The target, a DUF4062 domain-containing protein from an unclassified Methanospirillum: MASKKLVIMVSSTVYRNKPLLEQIFTILKKLKKYEVWMSYKHEIPVDSFQSNIKNCLIAVEKCDLFLGIITPYYGSIINEDGFSSTHLELLKAIELNKPRWILVHDHVVFARSLLNDFRFKRKNEIFKGKEGRKNLSFYKKCEVLDDLHVIDMYEDAIRYQIPMNERTGNWVEEYRTDDDIIKYITFQLSRYDDVEKMVEKYRTEYCESTQEILNKEGHL

The starting binder, a 125-residue nanobody: QVQLQESGGGLVQPGGSLRLSCAASGFTVSRYLMGWFRQAPGKEREFVAASSFLTGVTNYADSVKGRFTISTDNAKNTVYLQMNSLNSGDTAVYYCAARKNRYYALSNPEKYDYWGQGTQVTVSS

Predicted structure:
């Protein structure tokens, strides 16, 4: 069959996550409607003149759909500004307004809640919020979180820094087990007509929404 | 202290090209969303281009898309605006701007934290 498939880019850290990523790849391939891009499986287009991270960022640009999985593990420091590759992929998908599904491990959500006083600066409290979290240290490679930057990644995904009344594209699904992810992905991506309508609607509304966002911010 | 200094403006004939520069001090351009605005006499300040150099995502006003290119030289901590195929509608004072929030309201000047002093671009025969 020569029908055009939707390209879905799957973005996740690999550490302690390989079995899940294999299941996701297998399930999406079985659905027959998707071409799956996953750098762990070497299933992305590659320009031999570009770095590995640049090829992944180009894949985010060219995909139709983005599936992001925020695990408790942030990944290795990749660039000079301290951003991991999966964090950069997420930021690029958000900045492009890519149609997306983002899942987050419940440890990340719980840790963010537990560290609430370190989430935002308050008046006269100079070591709270994001900067206050820098004063905390974790033993790397432990079972809960390996790097507090994964909380920053989650906050980027929910678009927390945009005023609530203007916040769109901020849905993030919490998961606890691998089965939770599989159920969510199967439900969302088996609805082929709805997914295709969503992509078409996002493409249309992306042009209108970008103009509307610019106009609405100008009135406030 | 954060400072932005534009340069490279001048007089150019229609169809010509100019490259504007914005030298930044007090911060690293890759950590911010960098933007260019312009203001013609008697008109409101108008968005031209923005770049998130962390991710490589760029945005352009429709009026300049395909003619203007935003870029950076990280070693010099400098942002450029290459302007090609200039026409009389491009005559304005051009401002470099920087902001921390990279996600929304790119065209709203009130959302930018730092501004340069401006450089004049005049397109005339």
């Amino acid at each position: 069959m020569a029908s055009k498939k939707l390209v879905i880019m799957v973005s996740s850290t690999v550490y302690r996550n390989k079995p899940l990523l294999e299941q996701i790849f297998t399930i999406l391939k079985k659905l027959k409607k998707y071409e799956v891009w996953m750098s762990y499986k070497h299933e992305i287009p590659v320009d031999s003149f570009q770095s590995n991270i640049k090829n992944c960022l180009i894949a985010v640009e060219k995909c139709d759909l983005f599936l992001g999985i925020i695990t408790p593990y942030y990944g290795s420091i990749i660039n000079e500004d301290g951003f991991s590759s999966t964090h950069l992929e997420l930021l690029k998908a958000i900045e492009l307004n890519k149609p997306r599904w983002i899942l987050v491990h419940d440890h990340v959500v719980f840790a963010r809640s537990l560290l609430n006083d370190f989430r935002f600066k308050r008046k006269n409290e100079i070591f709270k919020g994001k900067e206050g979290r820098k004063n905390l240290s974790f033993y790397k490679k432990c079972e809960v979180l390996d790097d507090l930057h994964v909380i920053d990644m989650y906050e980027d995904a929910i678009r927390y820094q945009i005023p609530m009344n203007e916040r769109t594209g901020n849905w993030v699904e919490e998961y606890r087990t691998d089965d939770d992810i599989i159920k969510y992905i199967t439900f969302q991506l088996s609805r082929y007509d709805d997914v295709e309508k969503m992509v078409e609607k996002y493409r249309t509304e992306y042009c209108e929404s970008t103009q509307e966002i610019l106009n609405k911010e100008g009135h406030l | 202290q954060v400072q932005l200094q534009e340069s490279g403006g001048g007089l150019v004939q229609p169809g010509g090209s100019l490259r504007l520069s914005c030298a930044a001090s007090g911060f690293t351009v890759s950590r911010y969303l960098m933007g260019w605005f312009r203001q013609a006499p008697g008109k409101e300040r108008e968005f031209v281009a923005a770049s998130s150099f962390l991710t490589g995502v760029t945005n352009y006003a429709d009026s300049v898309k395909g003619r203007f290119t935003i870029s950076t030289d990280n070693a010099k901590n400098t942002v450029y605006l290459q302007m090609n195929s200039l026409n009389s509608g491009d005559t304005a004072v051009y401002y470099c701007a920087a902001r921390k929030n990279r996600y929304y309201a790119l065209s709203n000047p009130e959302k930018y934290d730092y501004w340069g002093q401006g450089t004049q671009v005049t397109v005339s025969s």

The site centred on a target helix carrying Leu88, Leu91, Lys92, Ile94, Glu95 and Leu96, and a neighbouring loop carrying Asp81 and Phe83. The nanobody's CDR2 lay against the helix, CDR1 reached Asp81, and CDR3 spanned the helix and residues from Asp156 to Pro163. Numbering is sequential along each chain, with no antibody scheme applied.

Every structure and every effect on binding here came from computational prediction, and none was measured.

## N101G in CDR3

N101G was a probable impairment to predicted binding, and a large one. The binder's Asn101 had only grazed Gln161 in a target loop, yet with glycine the nanobody could no longer be placed reliably. So faint a contact hardly explains the loss, and glycine may instead have made CDR3 too flexible.

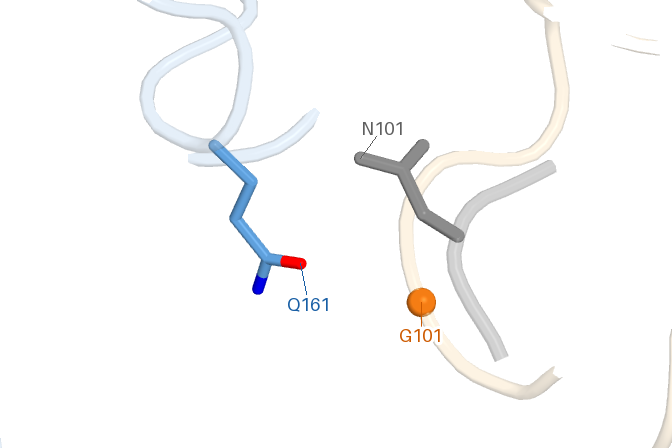
N101G laid onto the earlier pose near target Gln161, with the old side chain gray, the new one orange and target residues blue. In every panel, a dashed line is a polar contact in that particular model; only those that persist from model to model count as bonds in the text.

## P109L in CDR3

For the P109L mutant, predicted binding improved. Neither residue made steady contact with the target, but the pose shifted. The binder's Arg31 gained a hydrogen bond to the backbone of target Asp81, and its Arg102 gained a salt bridge with Glu95, while its Tyr103 and Tyr104 left Leu91 and Pro163, respectively. Removing a rigid proline may have let CDR3 settle differently. This mutant became the current lead.

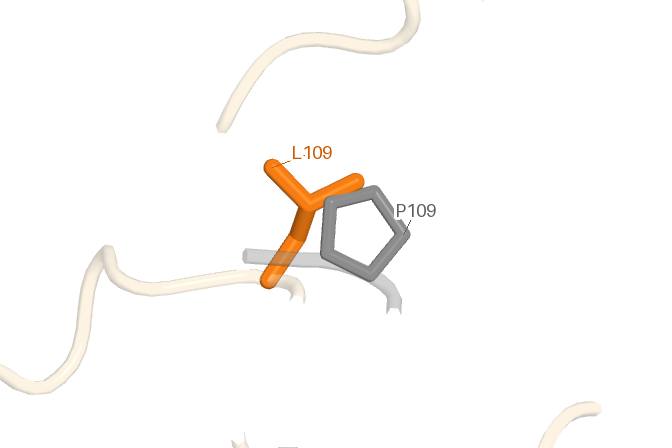
P109L, with no target residue close enough to be drawn.

## T55S in CDR2

As I read the prediction, T55S was a large loss for binding. The binder's Thr55 had nestled against target Leu91, Lys92 and Glu95, with a backbone hydrogen bond to Lys92 and a hydrogen bond to Glu95. With serine, no dependable pose emerged. Serine keeps the hydroxyl but lacks the methyl group, which probably both filled space against the helix and oriented that hydroxyl.

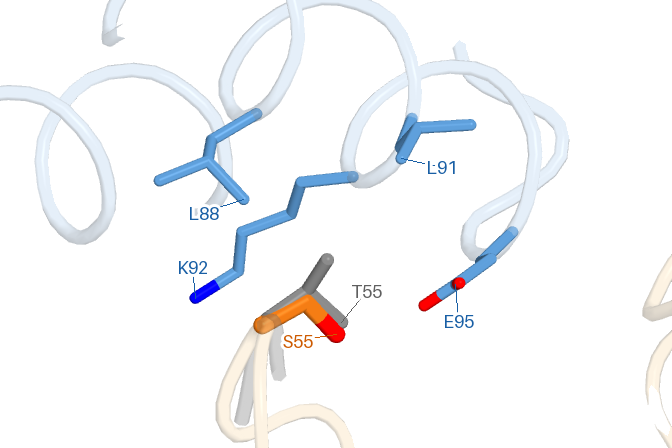
T55S laid onto the earlier pose, with target Leu88, Leu91, Lys92 and Glu95.

## L106F in CDR3

As for L106F, modelled binding was essentially unaffected. The binder's Leu106 had no stable partner, and the larger phenylalanine only brushed target Glu95. The pose moved, and the binder's Tyr103 lost its backbone hydrogen bond to Arg159, at no evident net cost. Leucine stayed.

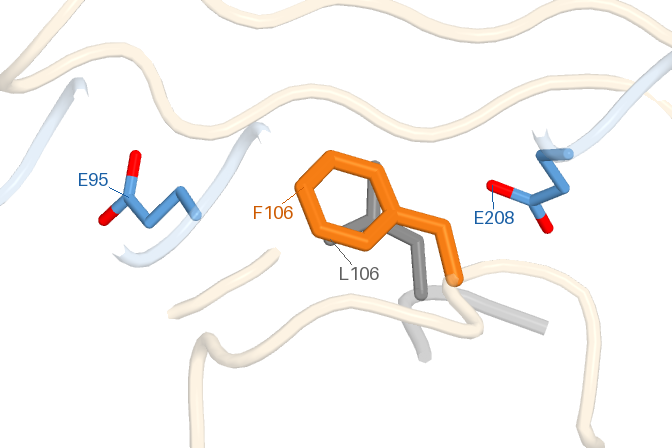
L106F with target Glu95 and Glu208.

## T28P in CDR1

The T28P mutant was classed as neutral for predicted affinity. Neither threonine nor proline engaged the target consistently, and CDR1 apparently tolerated the stiffer backbone. The substitution was not kept.

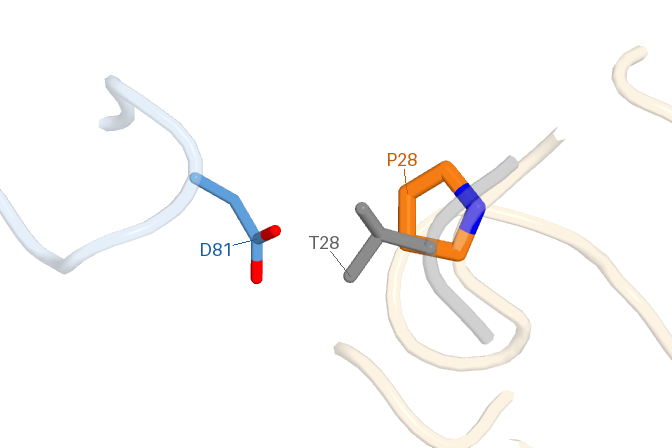
T28P with target Asp81.

## S52T in CDR2

S52T came out as a probable impairment to computed binding. The binder's Ser52 had hydrogen-bonded to target Glu95. Threonine kept that bond and also pressed against the glutamate, while the pose shifted and the binder's Tyr103 lost its backbone bond to Arg159. The extra methyl group may have crowded a spot that serine already fitted.

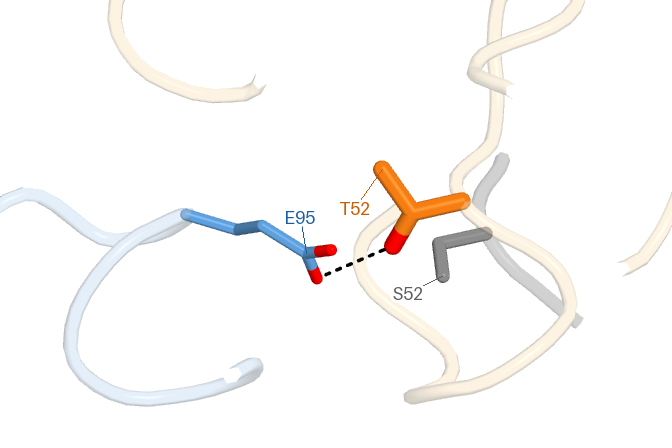
S52T with target Glu95.

## N108R in CDR3

For the N108R mutant, binding was predicted to persist about unchanged. The binder's Asn108 had rested against target Glu217. Arginine could in principle have paired with that acid, but it found no lasting contact, and the current lead stood.

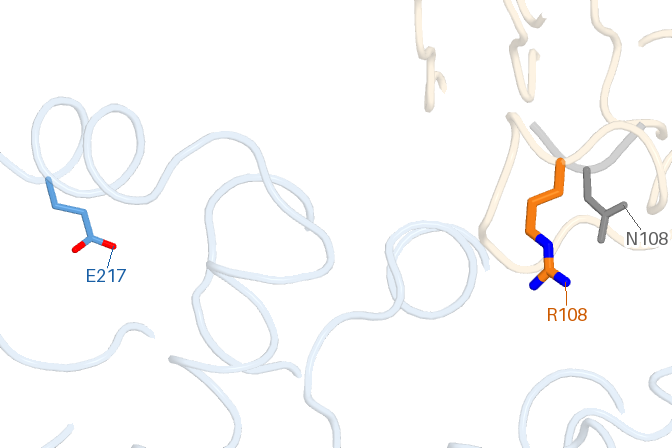
N108R with target Glu217.

## S52K in CDR2

By my reading, S52K was a loss for predicted binding. Lysine lay against target Glu95 but gave up serine's hydrogen bond. In the shifted pose, the binder's Arg102 no longer leaned on Glu95, and its Tyr103 lost the backbone bond to Arg159. Together with S52T, this suggested that small size mattered more here than a complementary charge.

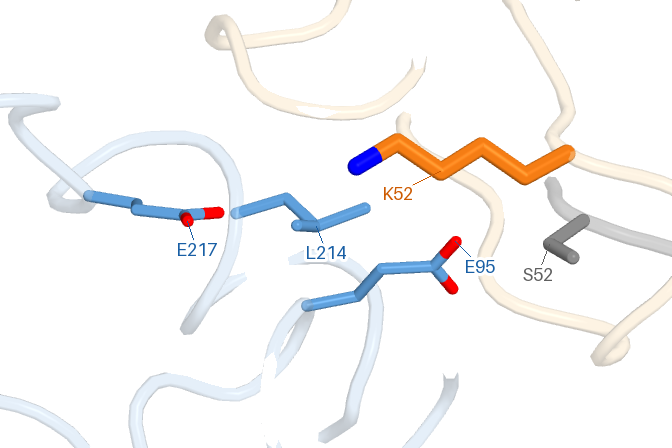
S52K with target Glu95, Leu214 and Glu217.

## N108S in CDR3

With N108S, computed binding was much the same. Serine, like arginine before it, dropped the contact with target Glu217, which implied that this contact contributed little. The binder kept Asn108.

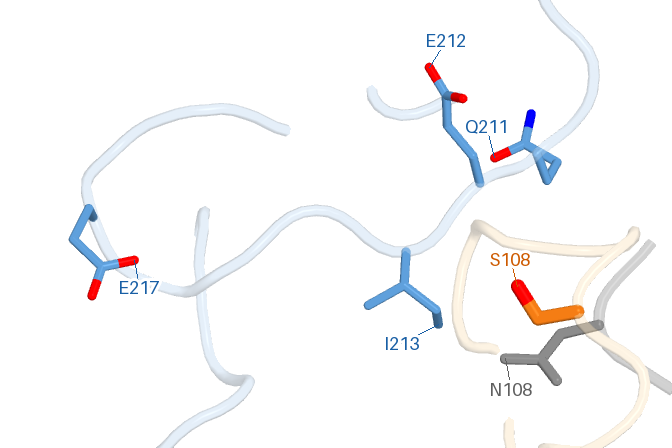
N108S with target Gln211, Glu212, Ile213 and Glu217.

## S107F in CDR3

The prediction put S107F in the affinity-neutral class. The binder's Ser107 had touched target Leu214 and hydrogen-bonded to its backbone, whereas phenylalanine settled against Ser209 in an altered pose. Either the exchange was even or neither contact mattered much. It was not carried forward.

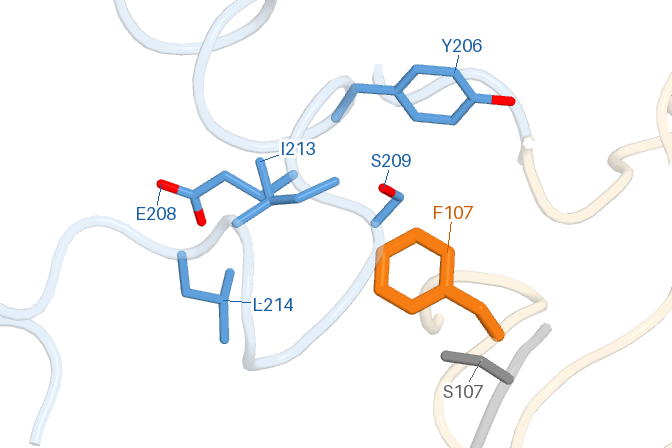
S107F with target Tyr206, Glu208, Ser209, Ile213 and Leu214.

## S30R in CDR1

S30R was a probable improvement in modelled binding. The binder's Ser30 had hydrogen-bonded to Asp81 in the target loop, and arginine instead lay against that aspartate and formed a salt bridge with it. A long, positive side chain plausibly suited this acidic loop. The pose shifted and the binder's Tyr103 lost its backbone bond to Arg159, so that bond looked dispensable. S30R joined P109L in the current lead.

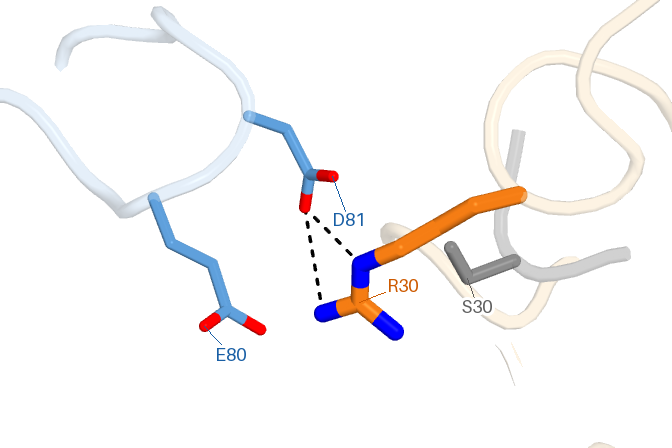
S30R with target Glu80 and Asp81.

## L106F alongside Arg30

For L106F on this background, predicted binding deteriorated. The binder's Leu106 now skimmed target Glu95, and phenylalanine made fuller contact as the pose moved. The ring may have crowded the glutamate, which it had only brushed before. A substitution that was neutral in one design had become costly in a close relative.

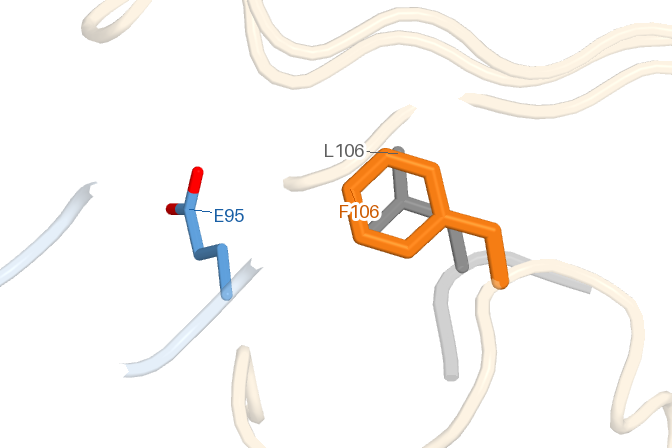
L106F with target Glu95.

## T55S alongside Arg30

I read T55S as a large predicted loss for binding here too. The binder's Thr55 had held the same packing against target Leu91, Lys92 and Glu95 and the same hydrogen bonds, and serine again left the nanobody without a credible placement. The new salt bridge in CDR1 apparently could not compensate for the missing methyl group.

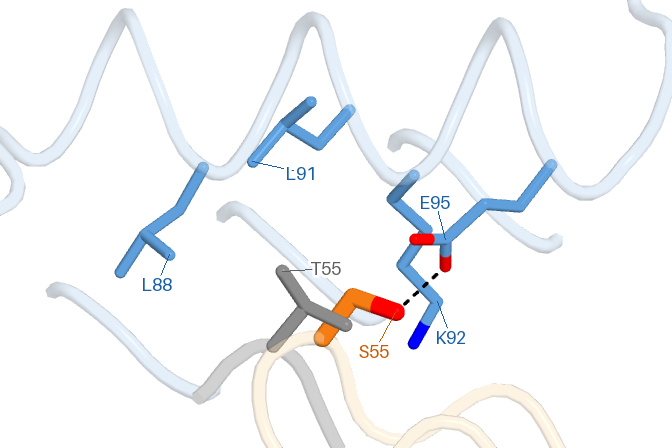
T55S with target Leu88, Leu91, Lys92 and Glu95.

## R30F in CDR1

In the case of R30F, modelled binding suffered badly. Phenylalanine lost the salt bridge and scarcely reached target Asp81. The pose shifted, and the binder's Tyr103 gained hydrogen bonds to Asp156 and Arg159 without rescuing it. Serine and arginine had each offered Asp81 a polar partner, so an uncharged ring was probably a poor match.

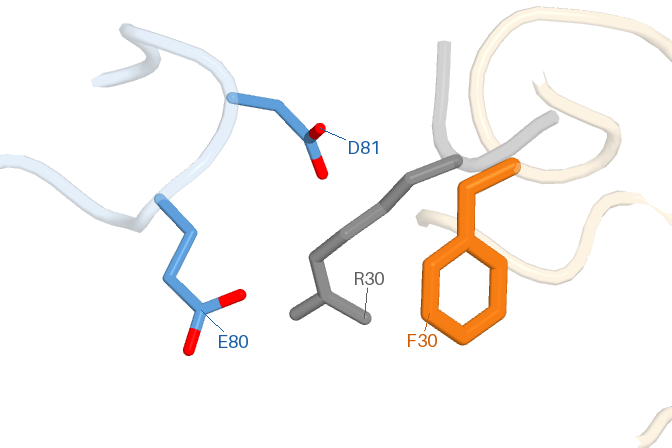
R30F with target Glu80 and Asp81.

## V57S in CDR2

The V57S mutant fell in the neutral class for computed affinity. The binder's Val57 had sat against target Lys92, Glu95 and Leu96. Serine kept the Leu96 contact and hydrogen-bonded to Glu95, while the binder's Tyr103 gained a hydrogen bond to Asp156 and its Tyr104 met Glu166. These gains may have offset the lost packing. Valine was retained.

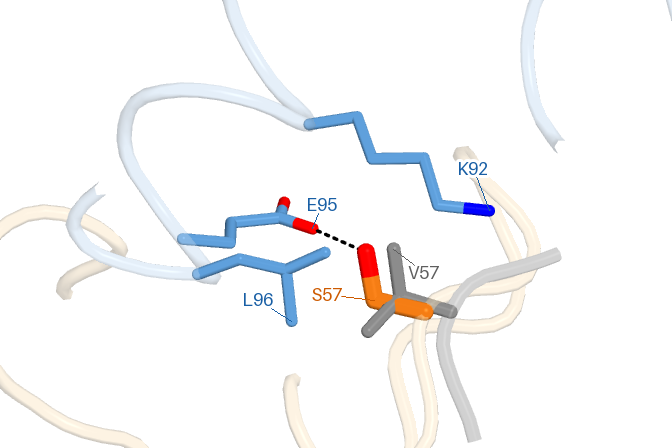
V57S with target Lys92, Glu95 and Leu96.

## L33F in CDR1

L33F was a probable impairment to predicted binding. The binder's Leu33 had made only glancing contact with target Glu95, and phenylalanine pressed against it. The pose moved, and new hydrogen bonds from the binder's Tyr103 to Asp156 and Arg159 did not make up the difference. Extra bulk beside Glu95 again seemed the likely problem.

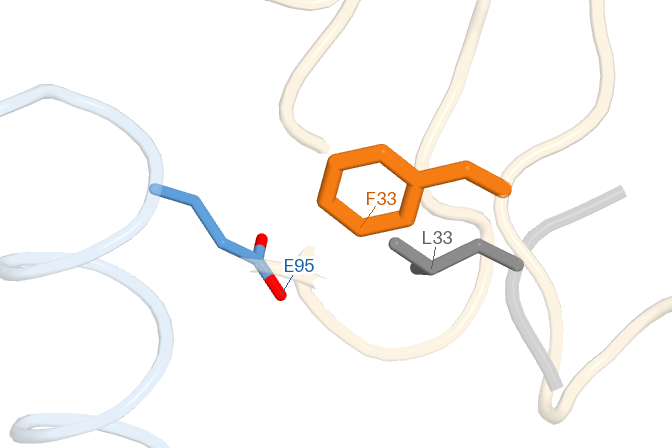
L33F with target Glu95.

## The final design

The best design overall was S30R+P109L: QVQLQESGGGLVQPGGSLRLSCAASGFTVRRYLMGWFRQAPGKEREFVAASSFLTGVTNYADSVKGRFTISTDNAKNTVYLQMNSLNSGDTAVYYCAARKNRYYALSNLEKYDYWGQGTQVTVSS

Its predicted binding was far better than that of the starting nanobody, and its interface was modelled with moderate confidence.

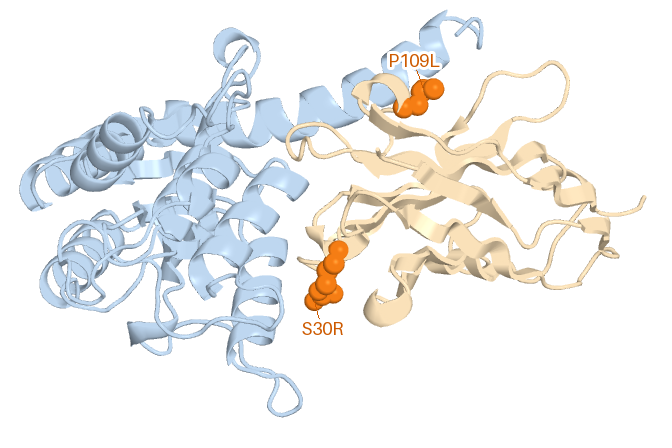
The whole final complex, with the target pale blue, the binder pale orange and the S30R+P109L side chains as orange spheres.

## What this target wants

The predictions favored a binder that held both the acidic loop at Asp81 and the helix around Glu95. At the loop, they preferred arginine at binder position 30 for its salt bridge, supported by Arg31 and by Leu54 against target Phe83 and Leu88. At the helix, they favored threonine at binder position 55, with both its methyl and its hydroxyl, and a small hydrogen-bonding serine at 52. The binder's Arg102 paired with Glu95 and its Tyr103 covered Ile94, though these two, like Arg31 and Leu54, were never varied. Position 57 accepted valine or serine, and leucine did better than proline at 109, probably through loop shape.

The changes to avoid, by these predictions, were glycine at binder position 101, serine at 55, phenylalanine at 30, and added bulk near target Glu95 from positions 33, 52 or, once Arg30 was present, 106. The substitutions tried at 28, 107 and 108 made little predicted difference.